The most distinctive feature of this target site is aromatic: two tryptophans and a tyrosine, side by side in one loop. The target is a bacterial flavodoxin-like domain-containing protein, and the sequence shown may be only one domain of it. The binder is a 94-residue minibinder built from helices. All structures and outcomes below are computed, not measured, so whether any design really binds is unknown.

Target sequence: MAKELVLYFSVYGTSKIVAEEIAKQTGADIREIEPVIPYDSNRDHYNALTRLAKKEHDEDQRPAIKNRIDITAYDRIYLGYSMWWYTFPMIIYTLFEQYDFSGKTIIPFNTHMCSKDGGTYKTIRELAPGQGCSKVCPSQCETRRTIPRRQ

Starting binder sequence: NEGVEKLMDMLEEYPDDPEKAEEVIEFAEELMNGDPEMKEKVKDYPEARQIATGYKKALKEAMAEGDYDLARQASHSFAEDMGTLIFYLFYMLQ

Predicted complex (target, then binder):
């Protein structure tokens, strides 16, 4: 049986809800990506967060990750994030730089439907070390639809 | 629930135009305030109203500043968070 990890970044907790459900239904372990400098989690301050995110993107920043995340034991990783300025948050770039994802299957998920910007898949492939060693699964819609639901 | 299904349909074909997106946010608020099933489901999840009010505020402020790109970010974040919560409450939990 492939050992599976759900790895997610969530400021407002919505991606955490999906991550927890994936872990419950798959039996995967679950880990949050925790920034050293926390983001403001009050939705009333969303525009300040979004401006900070744009600055991080434009300056090509690598926000630091506070917690140690051991991915070596896992073959399949569900990677959860929100879209910040048409890509994933810059802390996800920090993740790919600090950990070796070679040979692992990466299944990205976010909670949005199959709307705008199919760039997430392409971006993950560009960031995957050794390109031929990593596997990037299909779009956000497929990730959402692969979550089991039974009444 | 016709209201919830209509909201999910709106979120699946969510408009890129922030002014049209604002109409979806207002529909969600009306549903939360007037639909008995929606009110019951969200009573244990107070963040549902904060999703609507917080992103609506952000969207209106960005539009008032003429920052269309910022308004789009608030609009898309509403759709992402609201869609996730409704899917969780109505389709994953029961």
């Amino acid at each position: 049986m492939a050992k599976e990890l759900v790895l997610y970044f969530s400021v407002y907790g919505t991606s955490k809800i999906v991550a927890e459900e994936i872990a419950k239904q798959t039996g995967a372990d679950i880990r949050e990506i925790e920034p050293v400098i926390p983001y403001d989690s009050n939705r009333d301050h969303y525009n300040a967060l979004t401006r900070l995110a744009k600055k991080e993107h434009d300056e090509d920043q690598r926000p630091a990750i506070k917690n140690r995340i051991d991915i070596t034991a896992y073959d399949r990783i569900y990677l959860g994030y929100s879209m910040w300025w048409y890509t994933f948050p810059m802390i996800i770039y920090t993740l790919f730089e600090q950990y070796d994802f070679s040979g692992k299957t990466i299944i990205p998920f976010n909670t949005h439907m199959c709307s705008k910007d199919g760039g997430t898949y392409k971006t993950i492939r560009e960031l995957a070390p050794g390109q031929g060693c990593s596997k990037v699964c299909p779009s956000q819609c497929e990730t959402r639809r692969t979550i089991p639901r039974r009444q | 629930n016709e209201g919830v299904e209509k909201l999910m349909d709106m979120l699946e074909e969510y408009p890129d135009d922030p002014e049209k997106a604002e109409e979806v946010i207002e529909f969600a608020e009306e549903l939360m305030n007037g639909d008995p099933e929606m009110k019951e489901k969200v009573k244990d999840y107070p963040e549902a109203r904060q999703i609507a009010t917080g992103y609506k505020k952000a969207l209106k402020e960005a539009m008032a500043e003429g920052d269309y790109d910022l308004a789009r970010q608030a609009s898309h974040s509403f759709a992402e968070d609201m869609g996730t919560l409704i899917f969780y409450l109505f389709y994953m939990l029961q």

The aromatic trio is the target's Trp84, Trp85 and Tyr86. Around it lie the target's Arg43, Tyr46, Asn47, Thr50 and Arg51, with Thr14 and Ile17 nearby. In the starting model, binder helices 4 and 5 cover most of this surface. Each variant below is compared with the reference, the best design so far, and replaces it only if it scores better.

Problem: Ala58 of the binder sits in helix 4. What happens when A58N puts a larger, polar side chain there?

Solution: The substitution is predicted to be harmless, and the reference stays. Ala58 packs against the target's Tyr46, and its backbone hydrogen-bonds to Asn47. Asn58 keeps the Tyr46 packing but trades that bond for one from its side chain to the backbone of the target's Arg43. One polar contact probably makes up for the other, though the pose also shifts.

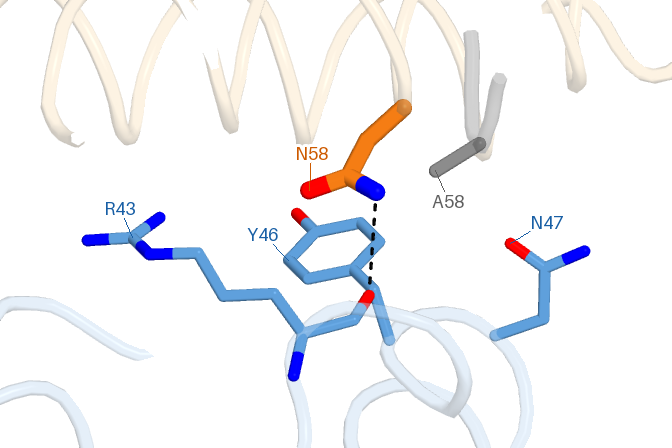
Close-up of A58N, with the old side chain gray, the new one orange, and the target's Arg43, Tyr46 and Asn47 blue. Each close-up shows one of several predicted models, with close polar atoms joined by dashes; only those that persist from model to model count as bonds in the text.

Problem: Gln73 is in helix 5 of the binder. How does Q73K, which swaps a neutral side chain for a positively charged one, compare?

Solution: This variant is predicted to bind worse. Gln73 packs on the target's Thr50 and Trp85, its side chain hydrogen-bonds to the backbone of Trp85, and its own backbone bonds to Tyr46. Lys73 keeps only the Trp85 packing. A likely factor is that the new charge finds no acidic partner here. The pose moves too, and binder Asp69 loses its packing on Trp85.

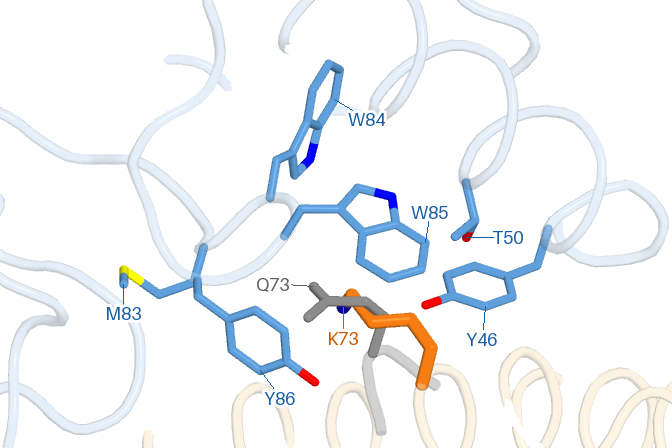
Close-up of Q73K, with the target's Tyr46, Thr50, Met83, Trp84, Trp85 and Tyr86.

Problem: One position earlier in helix 5 is the binder's Arg72. Does R72H, which offers an aromatic ring instead of a long charged chain, change the prediction?

Solution: It scores level with the reference. Arg72 only grazes the target's Tyr86, and His72 does the same. With so little contact before or after, there is not much for the substitution to alter.

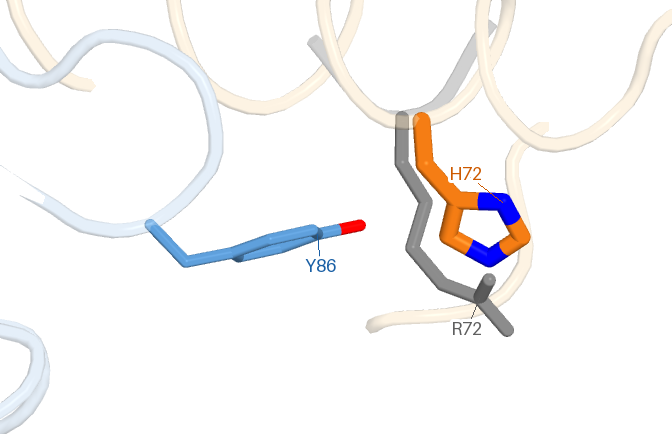
Close-up of R72H, with the target's Tyr86.

Problem: Ala79 lies further along helix 5. What does the bulkier, greasier side chain of A79I do?

Solution: No real change is predicted. Neither Ala79 nor Ile79 has a lasting contact with the target, so the added bulk probably meets nothing there. A few contacts shift elsewhere: binder Met92 gains packing on the target's Val18, while Asp81 loses its packing on Thr14.

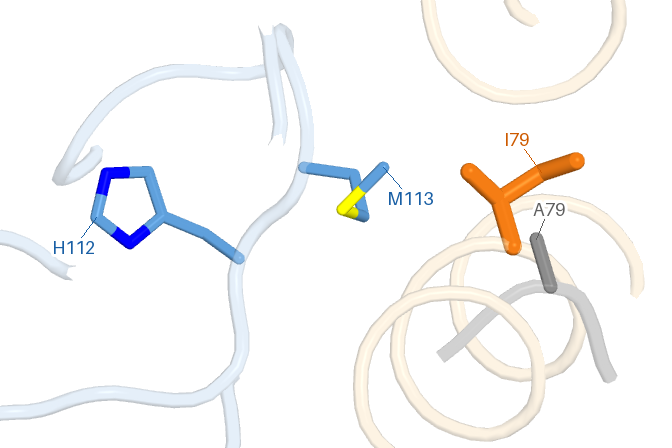
Close-up of A79I, with the target's His112 and Met113.

Problem: Glu65 is in helix 4 of the binder. E65K reverses its charge; what follows?

Solution: Surprisingly, the variant is predicted to be about as good as the reference. Glu65 forms a salt bridge with the target's Arg51, and Lys65 has no steady contact at all. The pose shifts, and binder Tyr45 gains contacts with the target's Ile17 and Glu21. These may offset the lost bridge, but the contacts do not settle it.

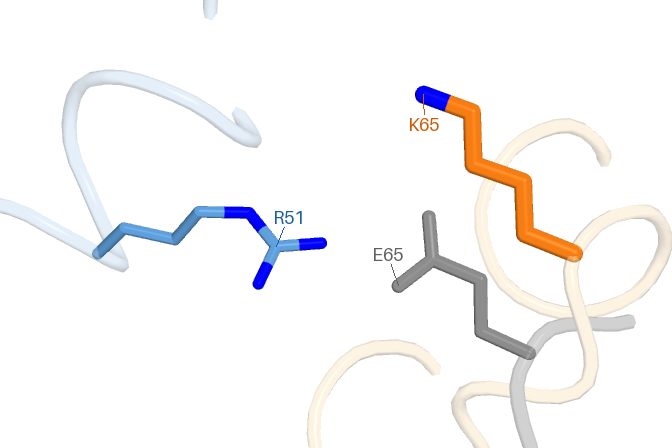
Close-up of E65K, with the target's Arg51.

Problem: Return to Gln73 in the reference. What if Q73M installs a long, flexible, nonpolar side chain?

Solution: This one is predicted to be harmless. Met73 gives up Gln73's hydrogen bonds to the target's Tyr46 and Trp85, yet still packs on Thr50 and Trp85 and adds Tyr86. Nonpolar contact with the aromatic residues plausibly compensates for the lost polar bonds.

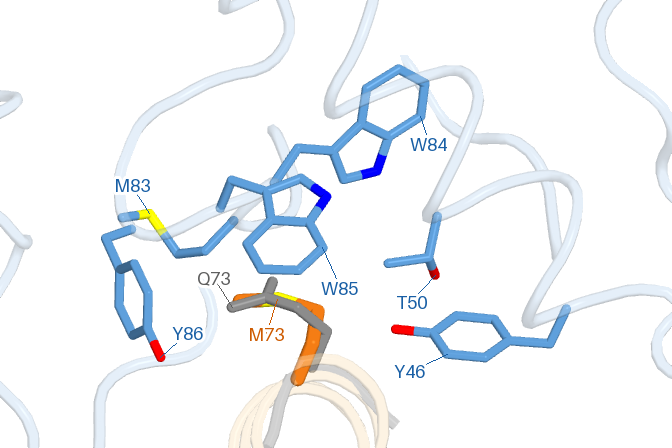
Close-up of Q73M, with the target's Tyr46, Thr50, Met83, Trp84, Trp85 and Tyr86.

Problem: Lys57 sits in helix 4 of the binder. K57V removes its charge and shortens it. Better, worse or neither?

Solution: The variant scores below the reference. Lys57 makes only slight contact with the target's Asp44, and Val57 makes none. Losing a positive charge near an acidic residue may contribute. The pose also shifts, however, and binder Tyr88 and Met92 lose packing on the target's Ile17 and Glu21.

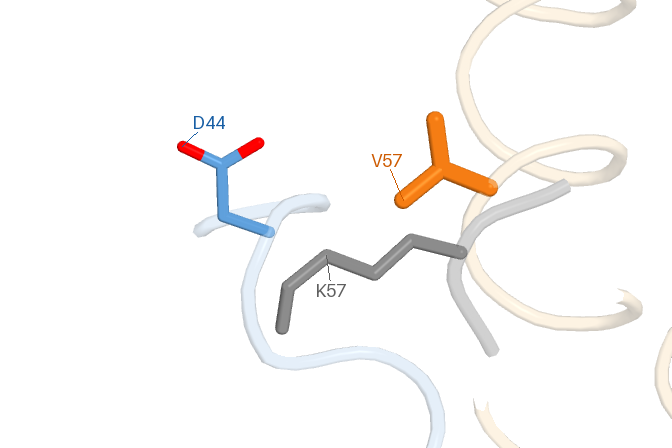
Close-up of K57V, with the target's Asp44.

Problem: Consider Gln73 once more, now with Q73L, a branched nonpolar side chain. How does it fare?

Solution: It is predicted to be harmful. Leu73 packs on the target's Thr50, Trp85 and Tyr86, just as Met73 does, and loses the same hydrogen bonds. Its own contacts therefore cannot explain the difference. Unlike the methionine variant, this one shifts the pose, and binder Asp69 lets go of Trp85. The cause remains open.

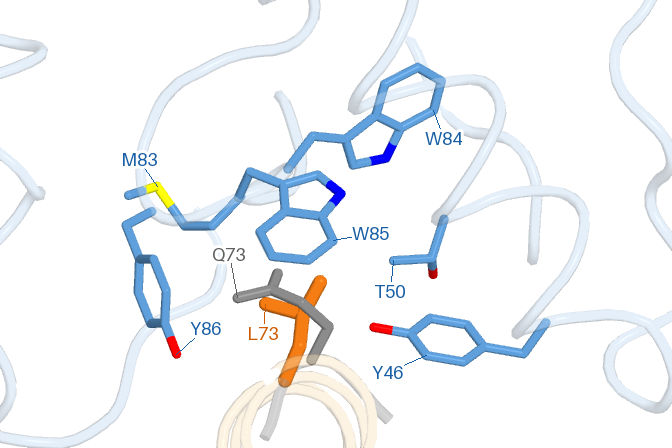
Close-up of Q73L, with the target's Tyr46, Thr50, Met83, Trp84, Trp85 and Tyr86.

Problem: Glu80 is in helix 5 of the binder. E80Q keeps its size but removes its charge. What is the effect?

Solution: The substitution is predicted to be helpful, and E80Q joins the reference. Glu80 packs on the target's Ser82, Thr111 and His112. Gln80 keeps the last two, packs on Met83, and hydrogen-bonds through its side chain to the Met83 backbone. That added bond is a plausible reason for the gain.

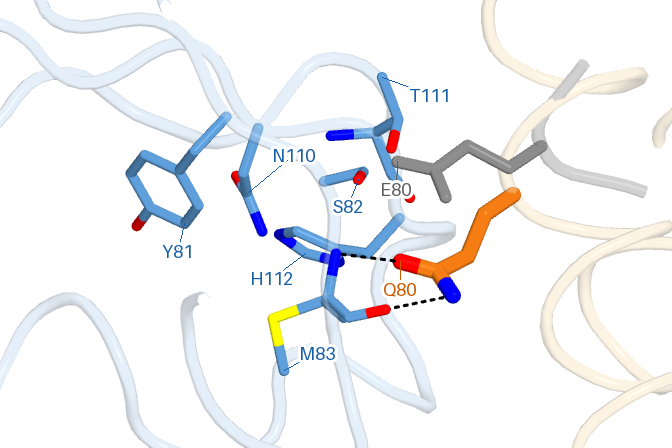
Close-up of E80Q, with the target's Tyr81, Ser82, Met83, Asn110, Thr111 and His112.

Problem: The reference now carries Gln80. At the binder's Glu47, in helix 4, E47F brings in a large aromatic ring. Does that matter?

Solution: The two designs score about the same. Glu47 hardly meets the target's Ile17, whereas Phe47 packs on it. The extra nonpolar contact looks sensible, but it brings no predicted benefit, and the contacts do not say why.

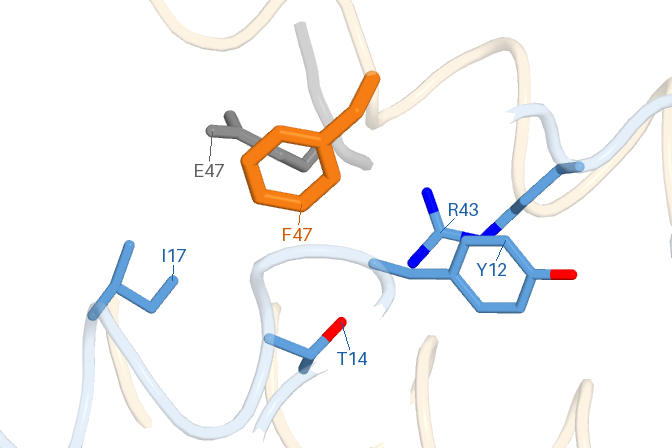
Close-up of E47F, with the target's Tyr12, Thr14, Ile17 and Arg43.

Problem: Leu85 sits in helix 5 of the binder. What does L85I, a change of shape alone, do?

Solution: It is predicted to make no difference. Leu85 lightly touches the target's Thr14 and Ile17, and Ile85 lightly touches Ile17 only. One nonpolar side chain replaces another of equal size at a spot with little contact, so a flat result is unsurprising.

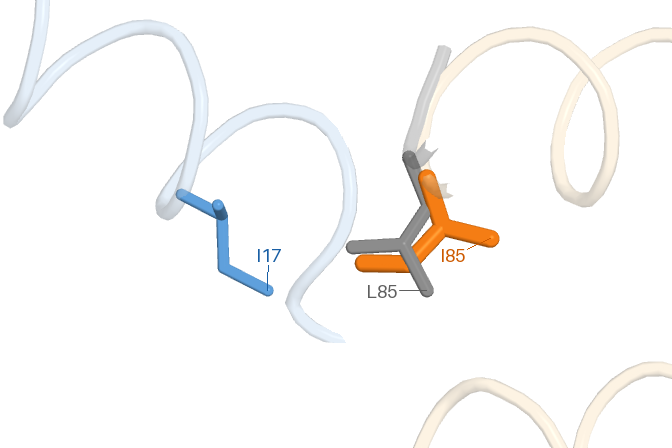
Close-up of L85I, with the target's Ile17.

Problem: Tyr55 is in helix 4 of the binder. Can Y55M replace an aromatic ring with a flexible nonpolar chain?

Solution: By prediction it can, at no gain or cost. Both Tyr55 and Met55 pack on the target's Tyr46, which may be what counts at this position. Binder residues Gln73, Ala74 and Ser77 each lose a contact with Tyr46, yet the score holds.

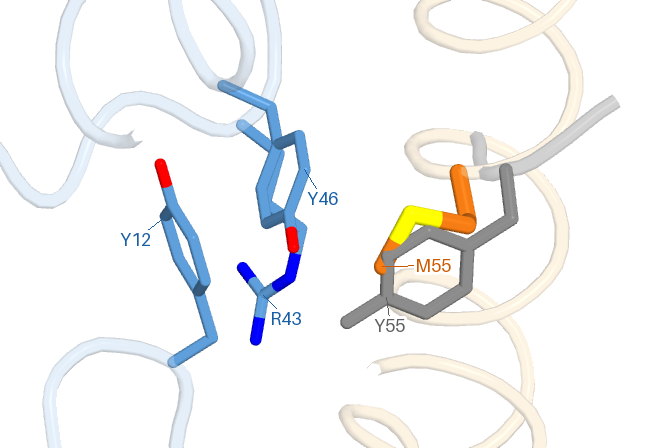
Close-up of Y55M, with the target's Tyr12, Arg43 and Tyr46.

Problem: Leu85 is still in the reference. What if L85S makes it small and polar?

Solution: This variant scores above the reference and takes its place. Leu85 lightly touches the target's Thr14 and Ile17, and Ser85 keeps only the faint touch on Thr14. Contacts therefore do not account for the gain. Perhaps a polar side chain simply suits a position that is barely covered by the target.

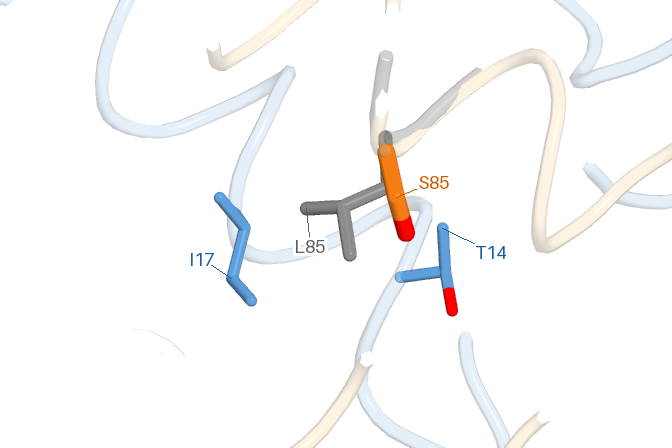
Close-up of L85S, with the target's Thr14 and Ile17.

Problem: The reference now holds Gln80 and Ser85. Glu12 lies in helix 1 of the binder; what does the neutral side chain of E12Q change?

Solution: Nothing of note is predicted. Glu12 packs on the target's Cys114, and Gln12 has no steady contact. That single contact seems to be worth little.

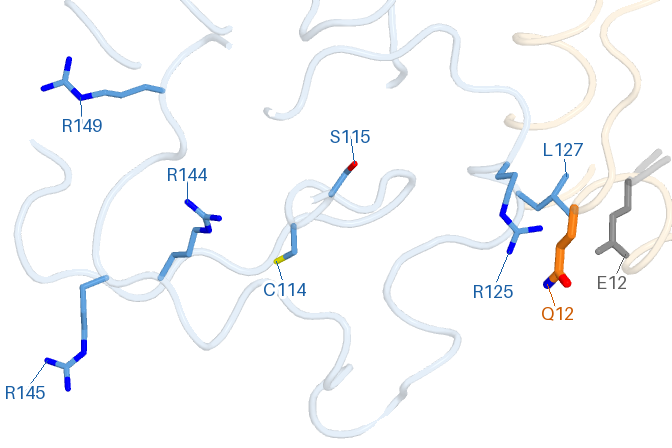
Close-up of E12Q, with the target's Cys114, Ser115, Arg125, Leu127, Arg144, Arg145 and Arg149.

Problem: Leu70 is near the start of helix 5 in the binder. How does L70R, longer and positively charged, perform?

Solution: It is predicted to bind worse. Leu70 packs on the target's Asn47, Thr50 and Arg51. Arg70 gains a hydrogen bond to Asn47 and still packs on Thr50, but it places a positive charge close to Arg51, which is also positive. Repulsion between them is a likely cost.

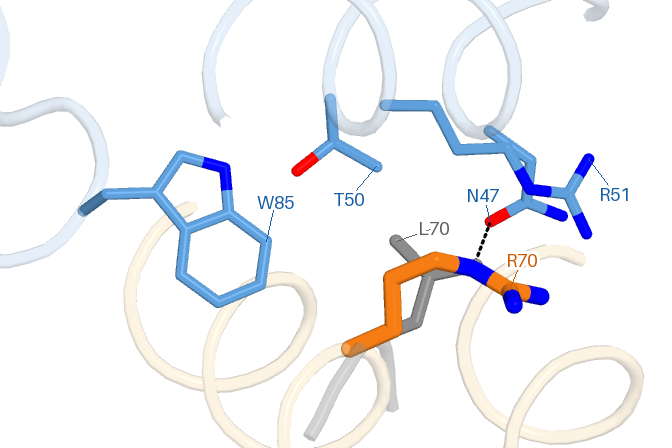
Close-up of L70R, with the target's Asn47, Thr50, Arg51 and Trp85.

Problem: Pro15 is in a loop of the binder. P15K swaps a rigid, compact residue for a long, charged one. What is predicted?

Solution: The variant is predicted to bind better, and P15K is carried forward. Pro15 has no steady contact with the target, while Lys15 packs on His112. A longer side chain giving contact where there was none may be the reason. Binder Glu47 also gains packing on the target's Arg43, although Ala58 and Gln73 lose some contacts.

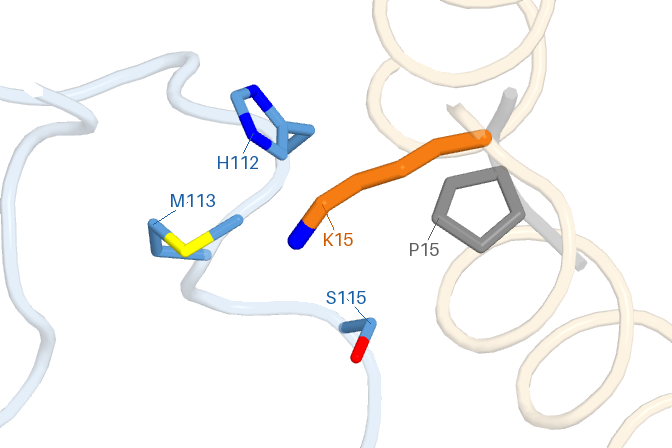
Close-up of P15K, with the target's His112, Met113 and Ser115.

The best design overall is therefore the starting binder with P15K + E80Q + L85S. It is predicted to bind far better than the start, and its modelled interface is confident.

Final binder sequence: NEGVEKLMDMLEEYKDDPEKAEEVIEFAEELMNGDPEMKEKVKDYPEARQIATGYKKALKEAMAEGDYDLARQASHSFAQDMGTSIFYLFYMLQ

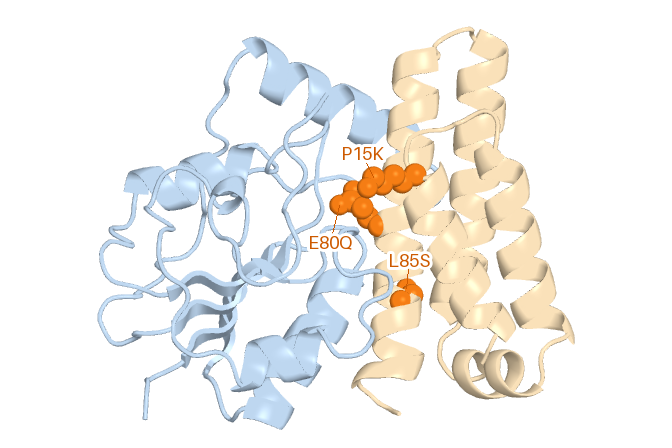
The whole final complex, with the target pale blue, the binder pale orange, and the side chains that differ from the start shown as orange spheres.

What does this target want from a binder? The predictions favor nonpolar packing beside the target's Asn47, Thr50 and Arg51, where binder Leu70 serves and arginine does not. Facing Thr50 and Trp85, position 73 is best left as glutamine: methionine is tolerated, but lysine and leucine are not, so greasiness alone is no guide. Position 80 favors a neutral glutamine near Met83 over glutamate, and position 15 favors a lysine that can reach His112. At position 85, serine is preferred to leucine or isoleucine, though the contacts do not show why. Lysine at position 57, near Asp44, is worth keeping.

Other positions look forgiving, each on the evidence of one substitution: 12, 47, 55, 58, 65, 72 and 79. Even the salt bridge from Glu65 to Arg51 appears dispensable. The main things to avoid are a positive charge at position 70, close to Arg51, and an unpaired one at position 73, beside Trp85.